# Design review: a nanobody against a Bacillus PqqD family protein

The target is a PqqD family protein from Bacillus, and the binder is a 122-residue nanobody.

Target sequence: MDISVNKDVIVYEENNEIILVNMIKNNFYALDHTGSEIWKKIELLSEVTKIIDSIFQEFDGEREVIKNEIMDFIFNLEKAGVIEIDK

Starting design: EVQLVESGGGVVQPGRSLRLSCAASGFTISSYSMHWVRQAPGKGLEWIGNINSGGRTNYNPSLKSLVTISRDDSTNTLYLQMNSLRAEDTAIYYCARVEPGYSVDSDGATSWGKGTLVTVSS

A model of the two together, with the target as the first chain:
Amino acid sequence: MDISVNKDVIVYEENNEIILVNMIKNNFYALDHTGSEIWKKIELLSEVTKIIDSIFQEFDGEREVIKNEIMDFIFNLEKAGVIEIDK
Amino acid sequence: EVQLVESGGGVVQPGRSLRLSCAASGFTISSYSMHWVRQAPGKGLEWIGNINSGGRTNYNPSLKSLVTISRDDSTNTLYLQMNSLRAEDTAIYYCARVEPGYSVDSDGATSWGKGTLVTVSS
Repeated sequence: MDISVNKDVIVYEENNEIILVNMIKNNFYALDHTGSEIWKKIELLSEVTKIIDSIFQEFDGEREVIKNEIMDFIFNLEKAGVIEIDK
Repeated sequence: EVQLVESGGGVVQPGRSLRLSCAASGFTISSYSMHWVRQAPGKGLEWIGNINSGGRTNYNPSLKSLVTISRDDSTNTLYLQMNSLRAEDTAIYYCARVEPGYSVDSDGATSWGKGTLVTVSS
């Protein structure tokens, strides 16, 4: 699965805090440190399996639990109109 | 019951300063990330900045030199100081509460005020 950031989303970052503004839905989302790290992987890697593998290398825990949390985060971003998932 | 009430809006001349207030009840503002956003007529939402639970502020780079966010924990009130106001600053200004975390829900910020209108006009 490939991910692209919706062009109608403005991304602000300062002090490892990320703010995502959806210009179409007129709402915004604030990511904390952990969410910001996942977001940076989304921007860098753009592919779901690579994102999960990269985070699993940096995070202690069960791979399946980590995978499910990342997938939930990704699907919530898609539902919010922040990203588009190809396929 | 969580409530956020903005005040301090009105008509101001270009070049002037204005301080907006956001009175919060039902929660302690220092425990959350508190944000200011605005929406100009016919335009999309613009994020102004926040103050997080640790007291650190972050700002929209295009507004950073013109605005200051602060809070008064003893009165549970959030402030937005705006300087050198311009006609393009005409908007409805909202304060919002956001839970810290990496989760994104479908509605974004979890609590919003009703907004206060600022009109910059001669």

All structures and effects on binding here are a model's predictions, presumably reasonable but never measured. Numbering is sequential along each chain rather than by an antibody scheme.

The starting design sits against the target's strands. Binder His35, Val37, Ala96, Val98, Ala109 and Trp112 surround target Phe28, and binder Trp47 rests on target Tyr12 and Ile19. CDR2 makes polar contacts with target Glu14, Asn15 and Glu17, while CDR3 reaches the target helix bearing Phe73 and Leu77.

Each variant is built on, and compared with, the best design so far, called the template. Edited residues are always the binder's, and the residues they touch are the target's.

## CDR3 between the strands and helices

S103F/V104Y replaces Ser103, which has no stable contact, and Val104, which lies against target Tyr29 and Leu77. The pair leaves predicted binding about unchanged. Phe103 reaches Ile38 and Glu69, but Tyr104 only grazes Asn76, so a gain may offset a loss. The template stays.

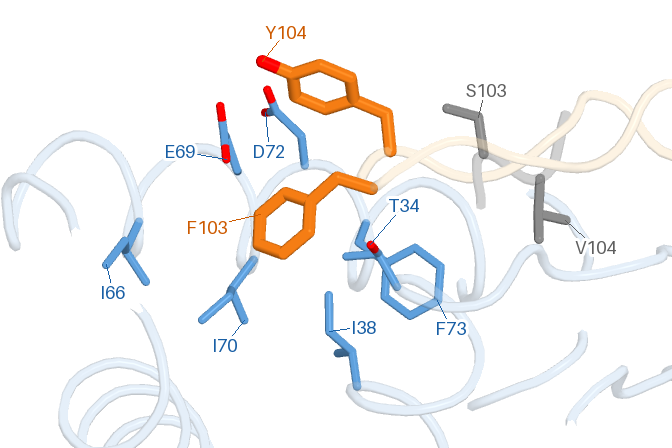
S103F/V104Y near target Ile38, Glu69 and Phe73, with the old binder overlaid on the new pose, old side chains gray, new ones orange and target residues blue. Here and below, any dashes link polar atoms that lie close in one sampled model; the text counts only contacts that most of the models share.

D105F/S106L replaces Asp105, which grazes target Tyr29, and Ser106, which meets Lys79. The change increases predicted affinity and becomes the template. The pose shifts: Phe105 forms a backbone hydrogen bond with Asp32 and settles among Thr34, Gly35, Ile38, Glu69 and Phe73, while Leu106 covers Tyr29 and Leu77. Burying these hydrophobic side chains probably outweighs the hydrogen bonds lost at target Tyr12 and Glu14.

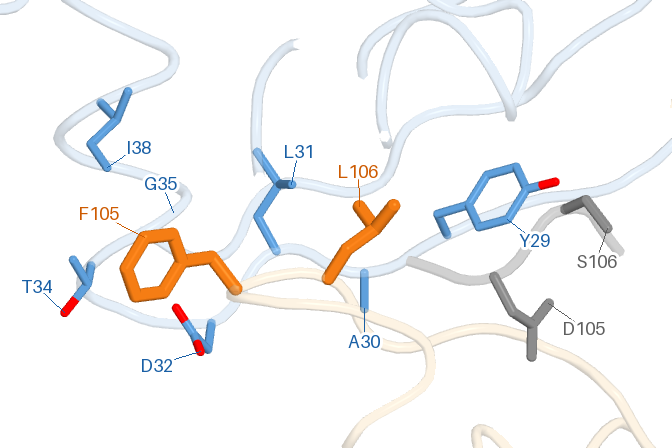
D105F/S106L near target Tyr29, Asp32 and Ile38, with the old binder overlaid on the new pose.

V104I/D107G/G108V/A109V alters the flanking residues. Val104 and Gly108 only brush the target, Asp107 pairs with the backbone of Ala30, and Ala109 both touches Phe28 and bonds to its backbone. This variant's modelled affinity rises, and it becomes the template. Ile104 lies along Glu69, Asp72 and Phe73, Gly107 keeps the Ala30 bond, and Val108 covers Tyr29. Val109 touches Phe28 without the backbone bond. Added nonpolar packing is a plausible cause, though no edit is isolated.

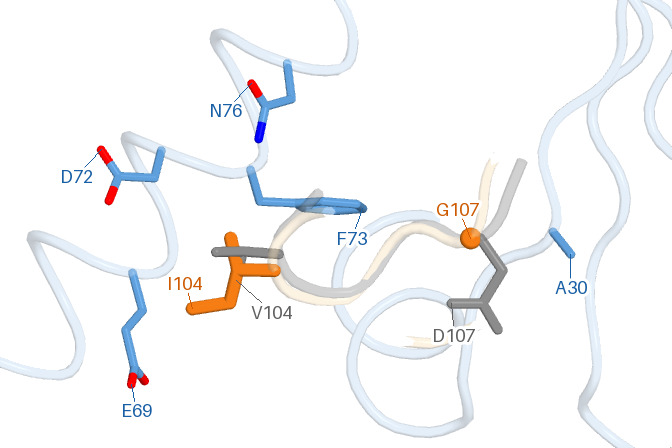
V104I/D107G near target Ala30, Glu69, Asp72 and Phe73.

V109M lengthens a side chain resting on target Phe28. Per the model, it probably impairs recognition severely, and it is dropped. Met109 reaches Ile19 and regains the backbone bond, but binder His35 loses Phe28, and contacts with target Asn27 and Glu17 also go. The longer chain may crowd an already filled site.

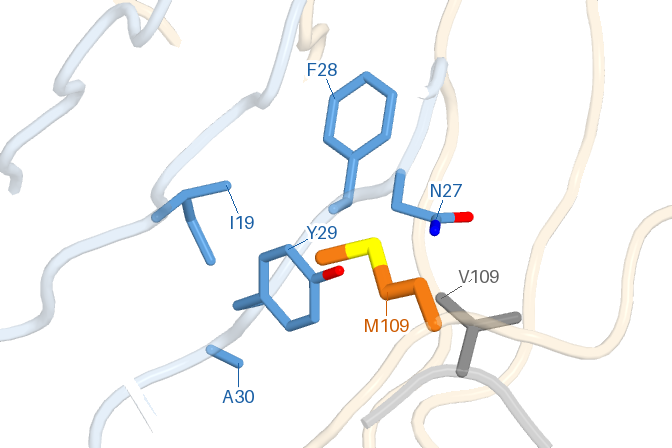
V109M near target Ile19 and Phe28.

## The CDR2 edge and the Phe73 pocket

R56N/Y102V/F105D/L106I replaces Arg56, which skims target Asn15 and Glu17; Tyr102, now without a stable contact; pocket-filling Phe105; and Leu106, now against Tyr29 and Phe73. The set greatly weakens predicted binding and is discarded. Asn56 and Val102 engage nothing and Ile106 stays packed, but Asp105 hardly meets the pocket and lacks the backbone bond. Trading a buried ring for a carboxylate near target Asp32 is the likeliest cost.

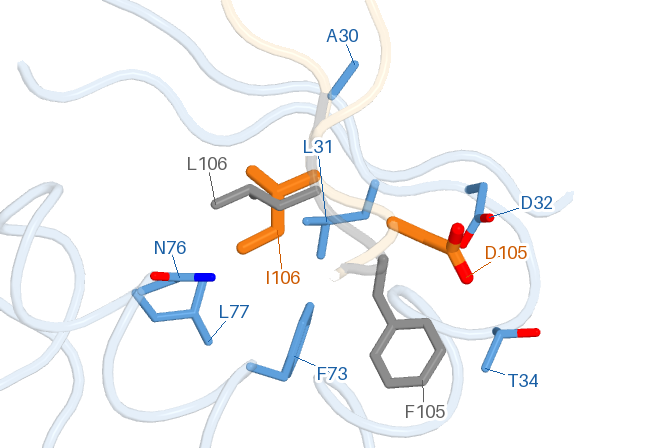
F105D/L106I near target Asp32, Phe73 and Leu77.

R56N alone removes the arginine skimming target Asn15 and Glu17. It does not appreciably alter computed affinity, so the template stands. Asn56 has no lasting contact, and binder Asn50 gains a hydrogen bond to Glu17. The arginine appears dispensable, which points to the CDR3 edits in the preceding variant.

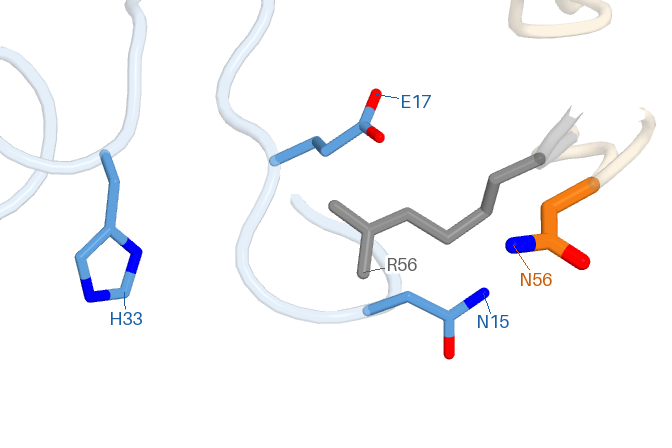
R56N near target Asn15, Glu17 and His33.

N58S/V109L changes Asn58, which touches target Glu14 and hydrogen-bonds to Asn15 and Glu17, and Val109 on Phe28. The variant's predicted affinity falls sharply, and it is dropped. Ser58 keeps only the Glu14 contact, while Leu109, like methionine, regains the backbone bond as contacts elsewhere slip. Lost hydrogen bonds and crowding could both contribute.

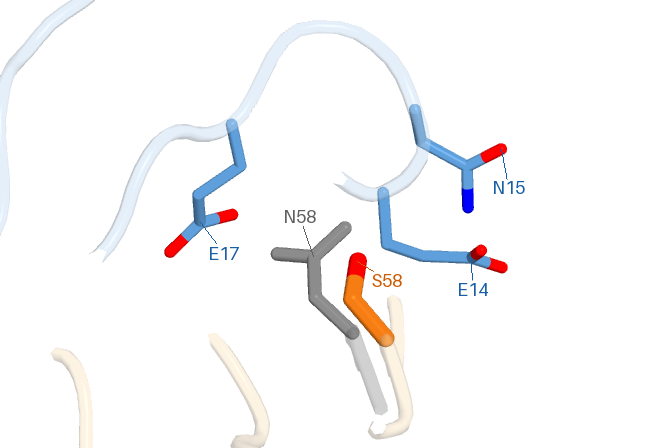
N58S near target Glu14, Asn15 and Glu17.

T57H replaces a threonine at the fringe of target Glu14 and Asn15. Per the model, it probably leaves recognition intact, and the template stays. His57 makes a backbone hydrogen bond with Asn15, which may add little where water competes for the same groups.

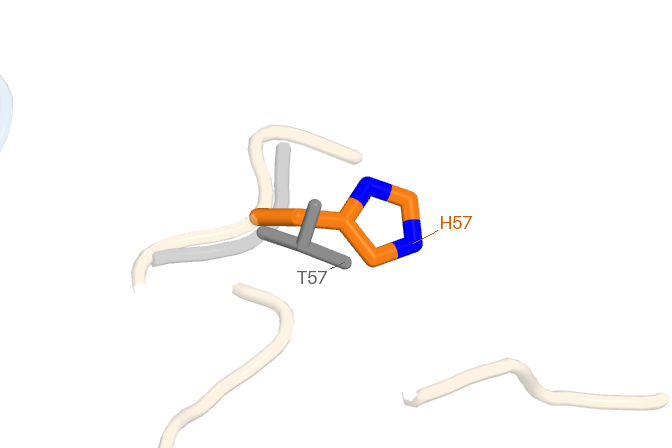
T57H, with no target residue near enough to draw.

F105N/L106M exchanges the pocket's phenylalanine and the leucine on target Tyr29 and Phe73. Predicted binding stays about level, and the pair is not adopted. Asn105 keeps the backbone bond and adds a hydrogen bond to Asp32, while Met106 spreads across Tyr29, Leu31, Asn76 and Leu77. Together these may compensate for the missing ring.

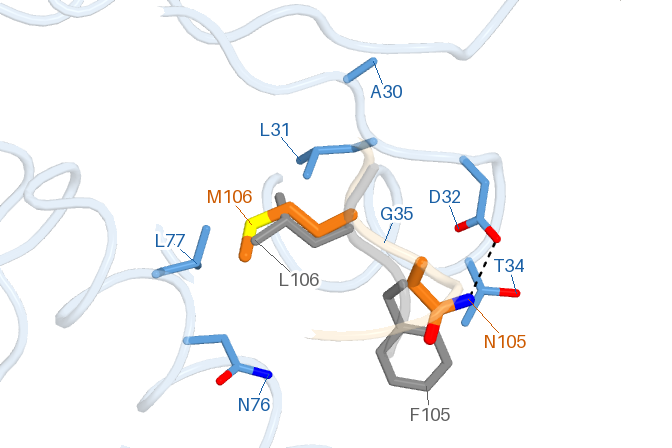
F105N/L106M near target Leu31, Asp32 and Leu77.

S33K/R56N/F105S/G107E changes contact-free Ser33, peripheral Arg56, Phe105 in the pocket and Gly107 on target Ala30. The change decreases expected affinity and is set aside. Lys33 and Asn56 find no partner. Ser105 hydrogen-bonds to Asp32 but no longer reaches Gly35, Ile38 or Glu69, and Glu107 rests on Ala30. An underfilled pocket and extra negative charge near Asp32 are plausible causes.

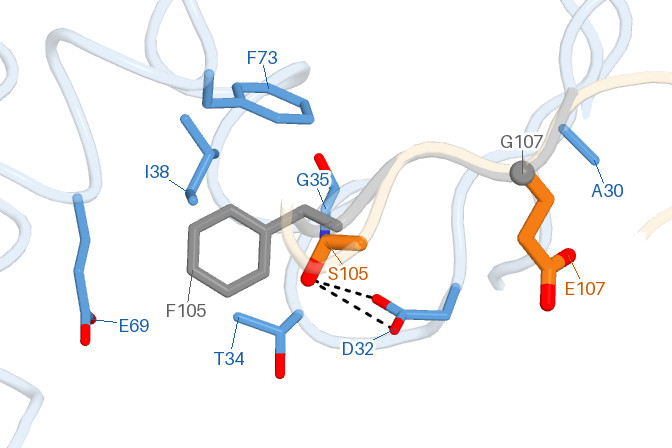
F105S/G107E near target Ala30, Asp32 and Phe73.

F105L/L106S removes the ring from the pocket and the leucine from target Tyr29 and Phe73. This variant's modelled affinity drops steeply, and the template stays. Leu105 touches only Asn76, and Ser106 has no stable contact. Hydrophobicity at 105 alone seems insufficient to seat the loop.

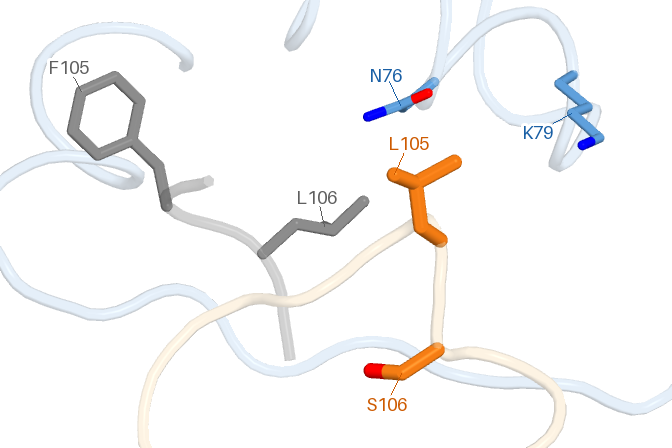
F105L/L106S near target Asn76 and Lys79, with the old binder overlaid on the new pose.

N58Q/Y59A/F105Y/L106Y alters the same CDR3 pair, along with Asn58 and Tyr59, which between them hydrogen-bond to target Glu14, Asn15 and Glu17. Per the model, it probably impairs recognition severely, and it is discarded. The binder cannot be placed reliably, so contacts offer no explanation.

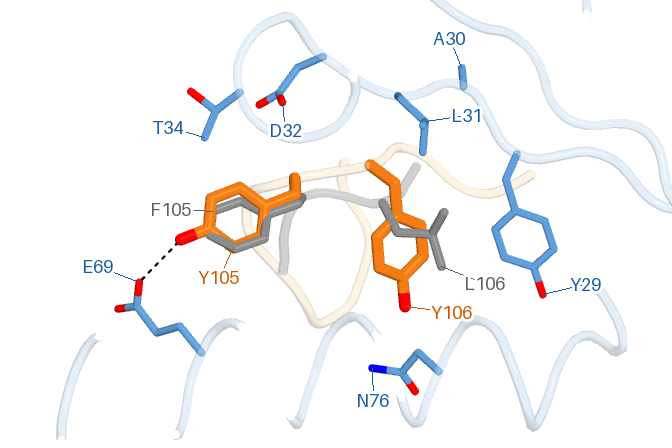
F105Y/L106Y with target Tyr29, Asp32 and Glu69.

Y102M/F105N/L106S/V109A replaces contact-free Tyr102, Phe105 in the pocket, Leu106 on target Tyr29 and Phe73, and Val109 on Phe28. The set greatly weakens predicted binding and is dropped. Met102 stays free, Asn105 keeps its backbone bond but packs only against Thr34, Ser106 meets Leu31, and Ala109 bonds to Phe28. Since Asn105 is tolerated beside Met106, it may depend on substantial hydrophobic neighbors.

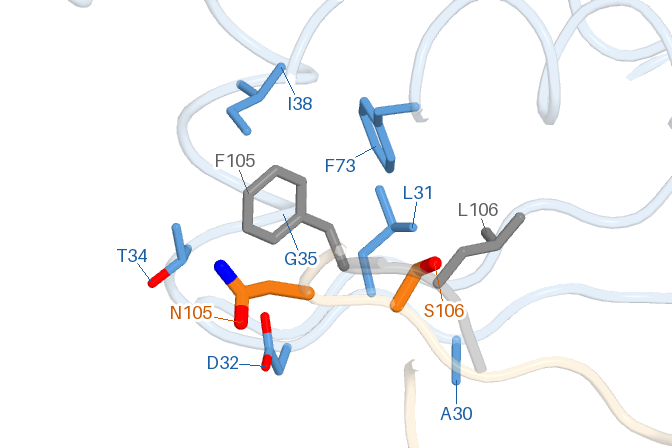
F105N/L106S near target Leu31, Asp32 and Thr34.

## Along the Phe28 strand

V98T/S103R changes Val98 on target Phe28 and Ser103 on Asn76. It decreases computed affinity greatly and is not kept. Thr98 still meets Phe28, Arg103 only brushes Glu69, Asp72 and Asn76, and binder Phe105 loses Glu69. A hydroxyl in the nonpolar cluster may be costly, as may a bulky arginine that forms no salt bridge.

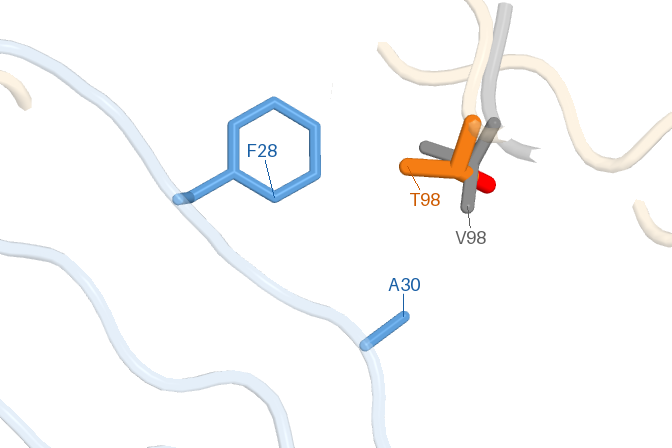
V98T near target Phe28 and Ala30.

G107Y adds a side chain where glycine offers only a backbone bond to target Ala30. The variant's predicted affinity increases, making it the template. Tyr107 keeps that bond and lies against Ala30 and Asp32, probably helping by covering more surface without disturbing the backbone pairing.

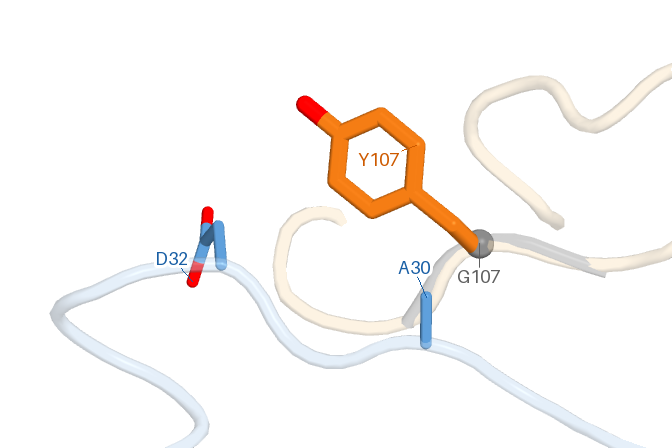
G107Y near target Ala30 and Asp32.

N52H/A96L enlarges Asn52, hydrogen-bonded to target Glu17, and Ala96, against Phe28. Per the model, it probably impairs recognition, so the template stays. His52 and Leu96 keep those partners, but binder Trp112 loses Phe28 as Trp47 gains it, and binder Leu45 leaves Asn27. Leucine may be crowding the cluster, though the edits are not separated.

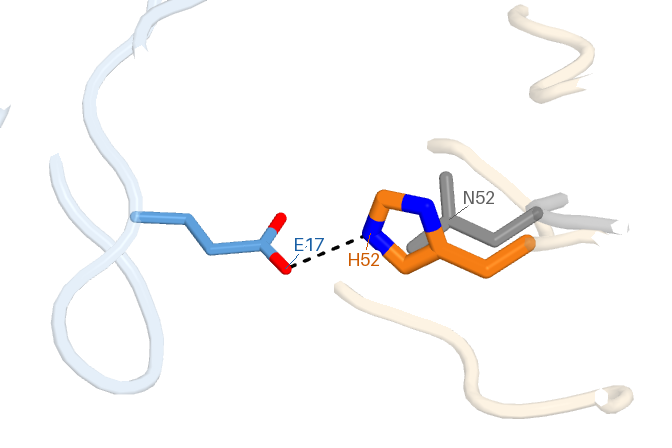
N52H beside target Glu17.

## The helix face around Asn76

R56N/S103E replaces Arg56, now against target Asn15, and Ser103, against Phe73 and Asn76. The pair strengthens predicted binding and becomes the template. Asn56 is free, Glu103 touches Asn76, binder Ile104 regains Asp72 and Phe73, and binder Asn50 bonds to Glu17. R56N is neutral on an earlier template, which hints at Glu103, but the contacts do not clearly explain why an acid would suit this acidic helix.

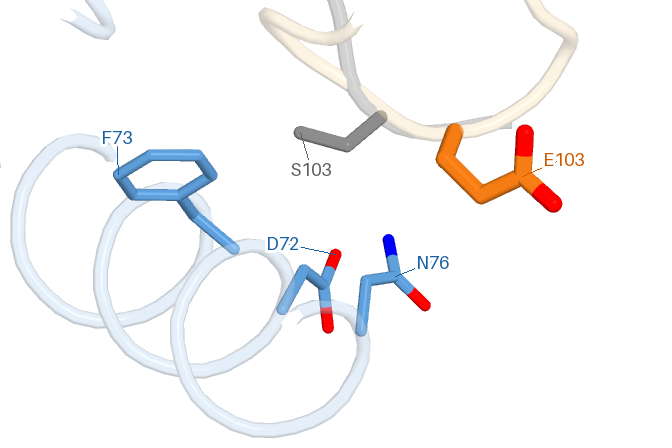
S103E near target Asp72, Phe73 and Asn76.

E103Q/I104Y changes Glu103 on target Asn76 and Ile104 on Glu69, Asp72 and Phe73. It decreases modelled affinity and is dropped. Gln103 still meets Asn76, but Tyr104 keeps only Glu69, suggesting that the ring fits the helix less well than isoleucine.

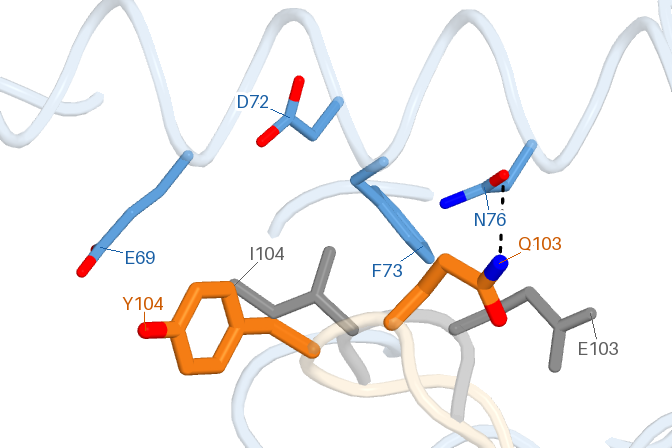
E103Q/I104Y near target Glu69, Asp72, Phe73 and Asn76.

N52D/E103S/F105D/V109A replaces Asn52 on target Glu17, Glu103 on Asn76, Phe105 in the pocket and Val109 on Phe28. The variant's predicted affinity falls sharply, and the template stays. Asp52 loses Glu17, Ser103 only grazes the helix, and Ala109 bonds to Phe28. Asp105 keeps its backbone bond but sits close to Asp32. Repulsion between acids probably contributes.

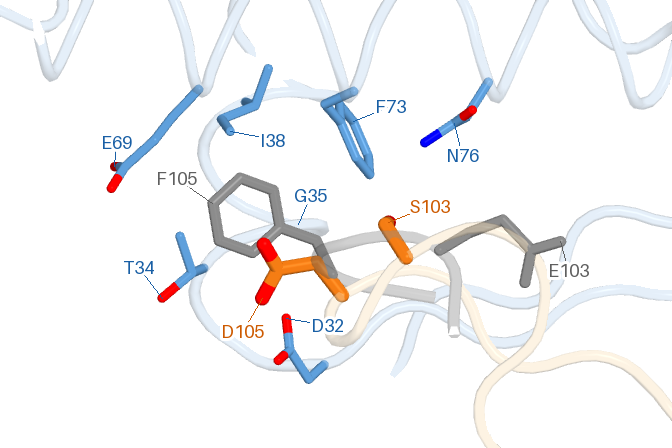
E103S/F105D near target Asp32, Phe73 and Asn76.

## The whole interface

The best design carries R56N/S103E/V104I/D105F/S106L/D107Y/G108V/A109V. It is predicted to bind far better than the starting design, with a confidently modelled interface.

Final design: EVQLVESGGGVVQPGRSLRLSCAASGFTISSYSMHWVRQAPGKGLEWIGNINSGGNTNYNPSLKSLVTISRDDSTNTLYLQMNSLRAEDTAIYYCARVEPGYEIFLYVVTSWGKGTLVTVSS

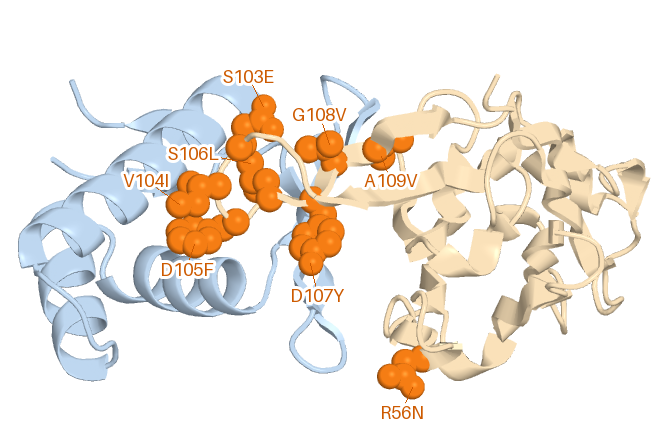
The final complex, with the target pale blue, the binder pale orange and side chains that differ from the start as orange spheres.

The predictions favor a largely hydrophobic CDR3 whose backbone pairs with target Ala30 and Asp32. Binder Phe105 fills the pocket between the helices, beside a sizable nonpolar residue at 106, and Asn105 with Met106 is a comparable alternative. Tyrosine at 107 is the one gain traced to a single edit. Binder Glu103, Ile104 and Val108 are supported only in combinations.

Around target Phe28, the predictions favor compact nonpolar binder residues: Ala96, Val98 and Val109. Toward target Asn15 and Glu17, they favor keeping the neutral hydrogen-bonding Asn52 and Asn58, while binder positions 56 and 57 tolerate the edits tried. They disfavor longer side chains at 109 and, on the weaker evidence of combined edits, aspartate at 52 or 105, serine at 106, tyrosine at 104, and extra bulk or polarity around Phe28.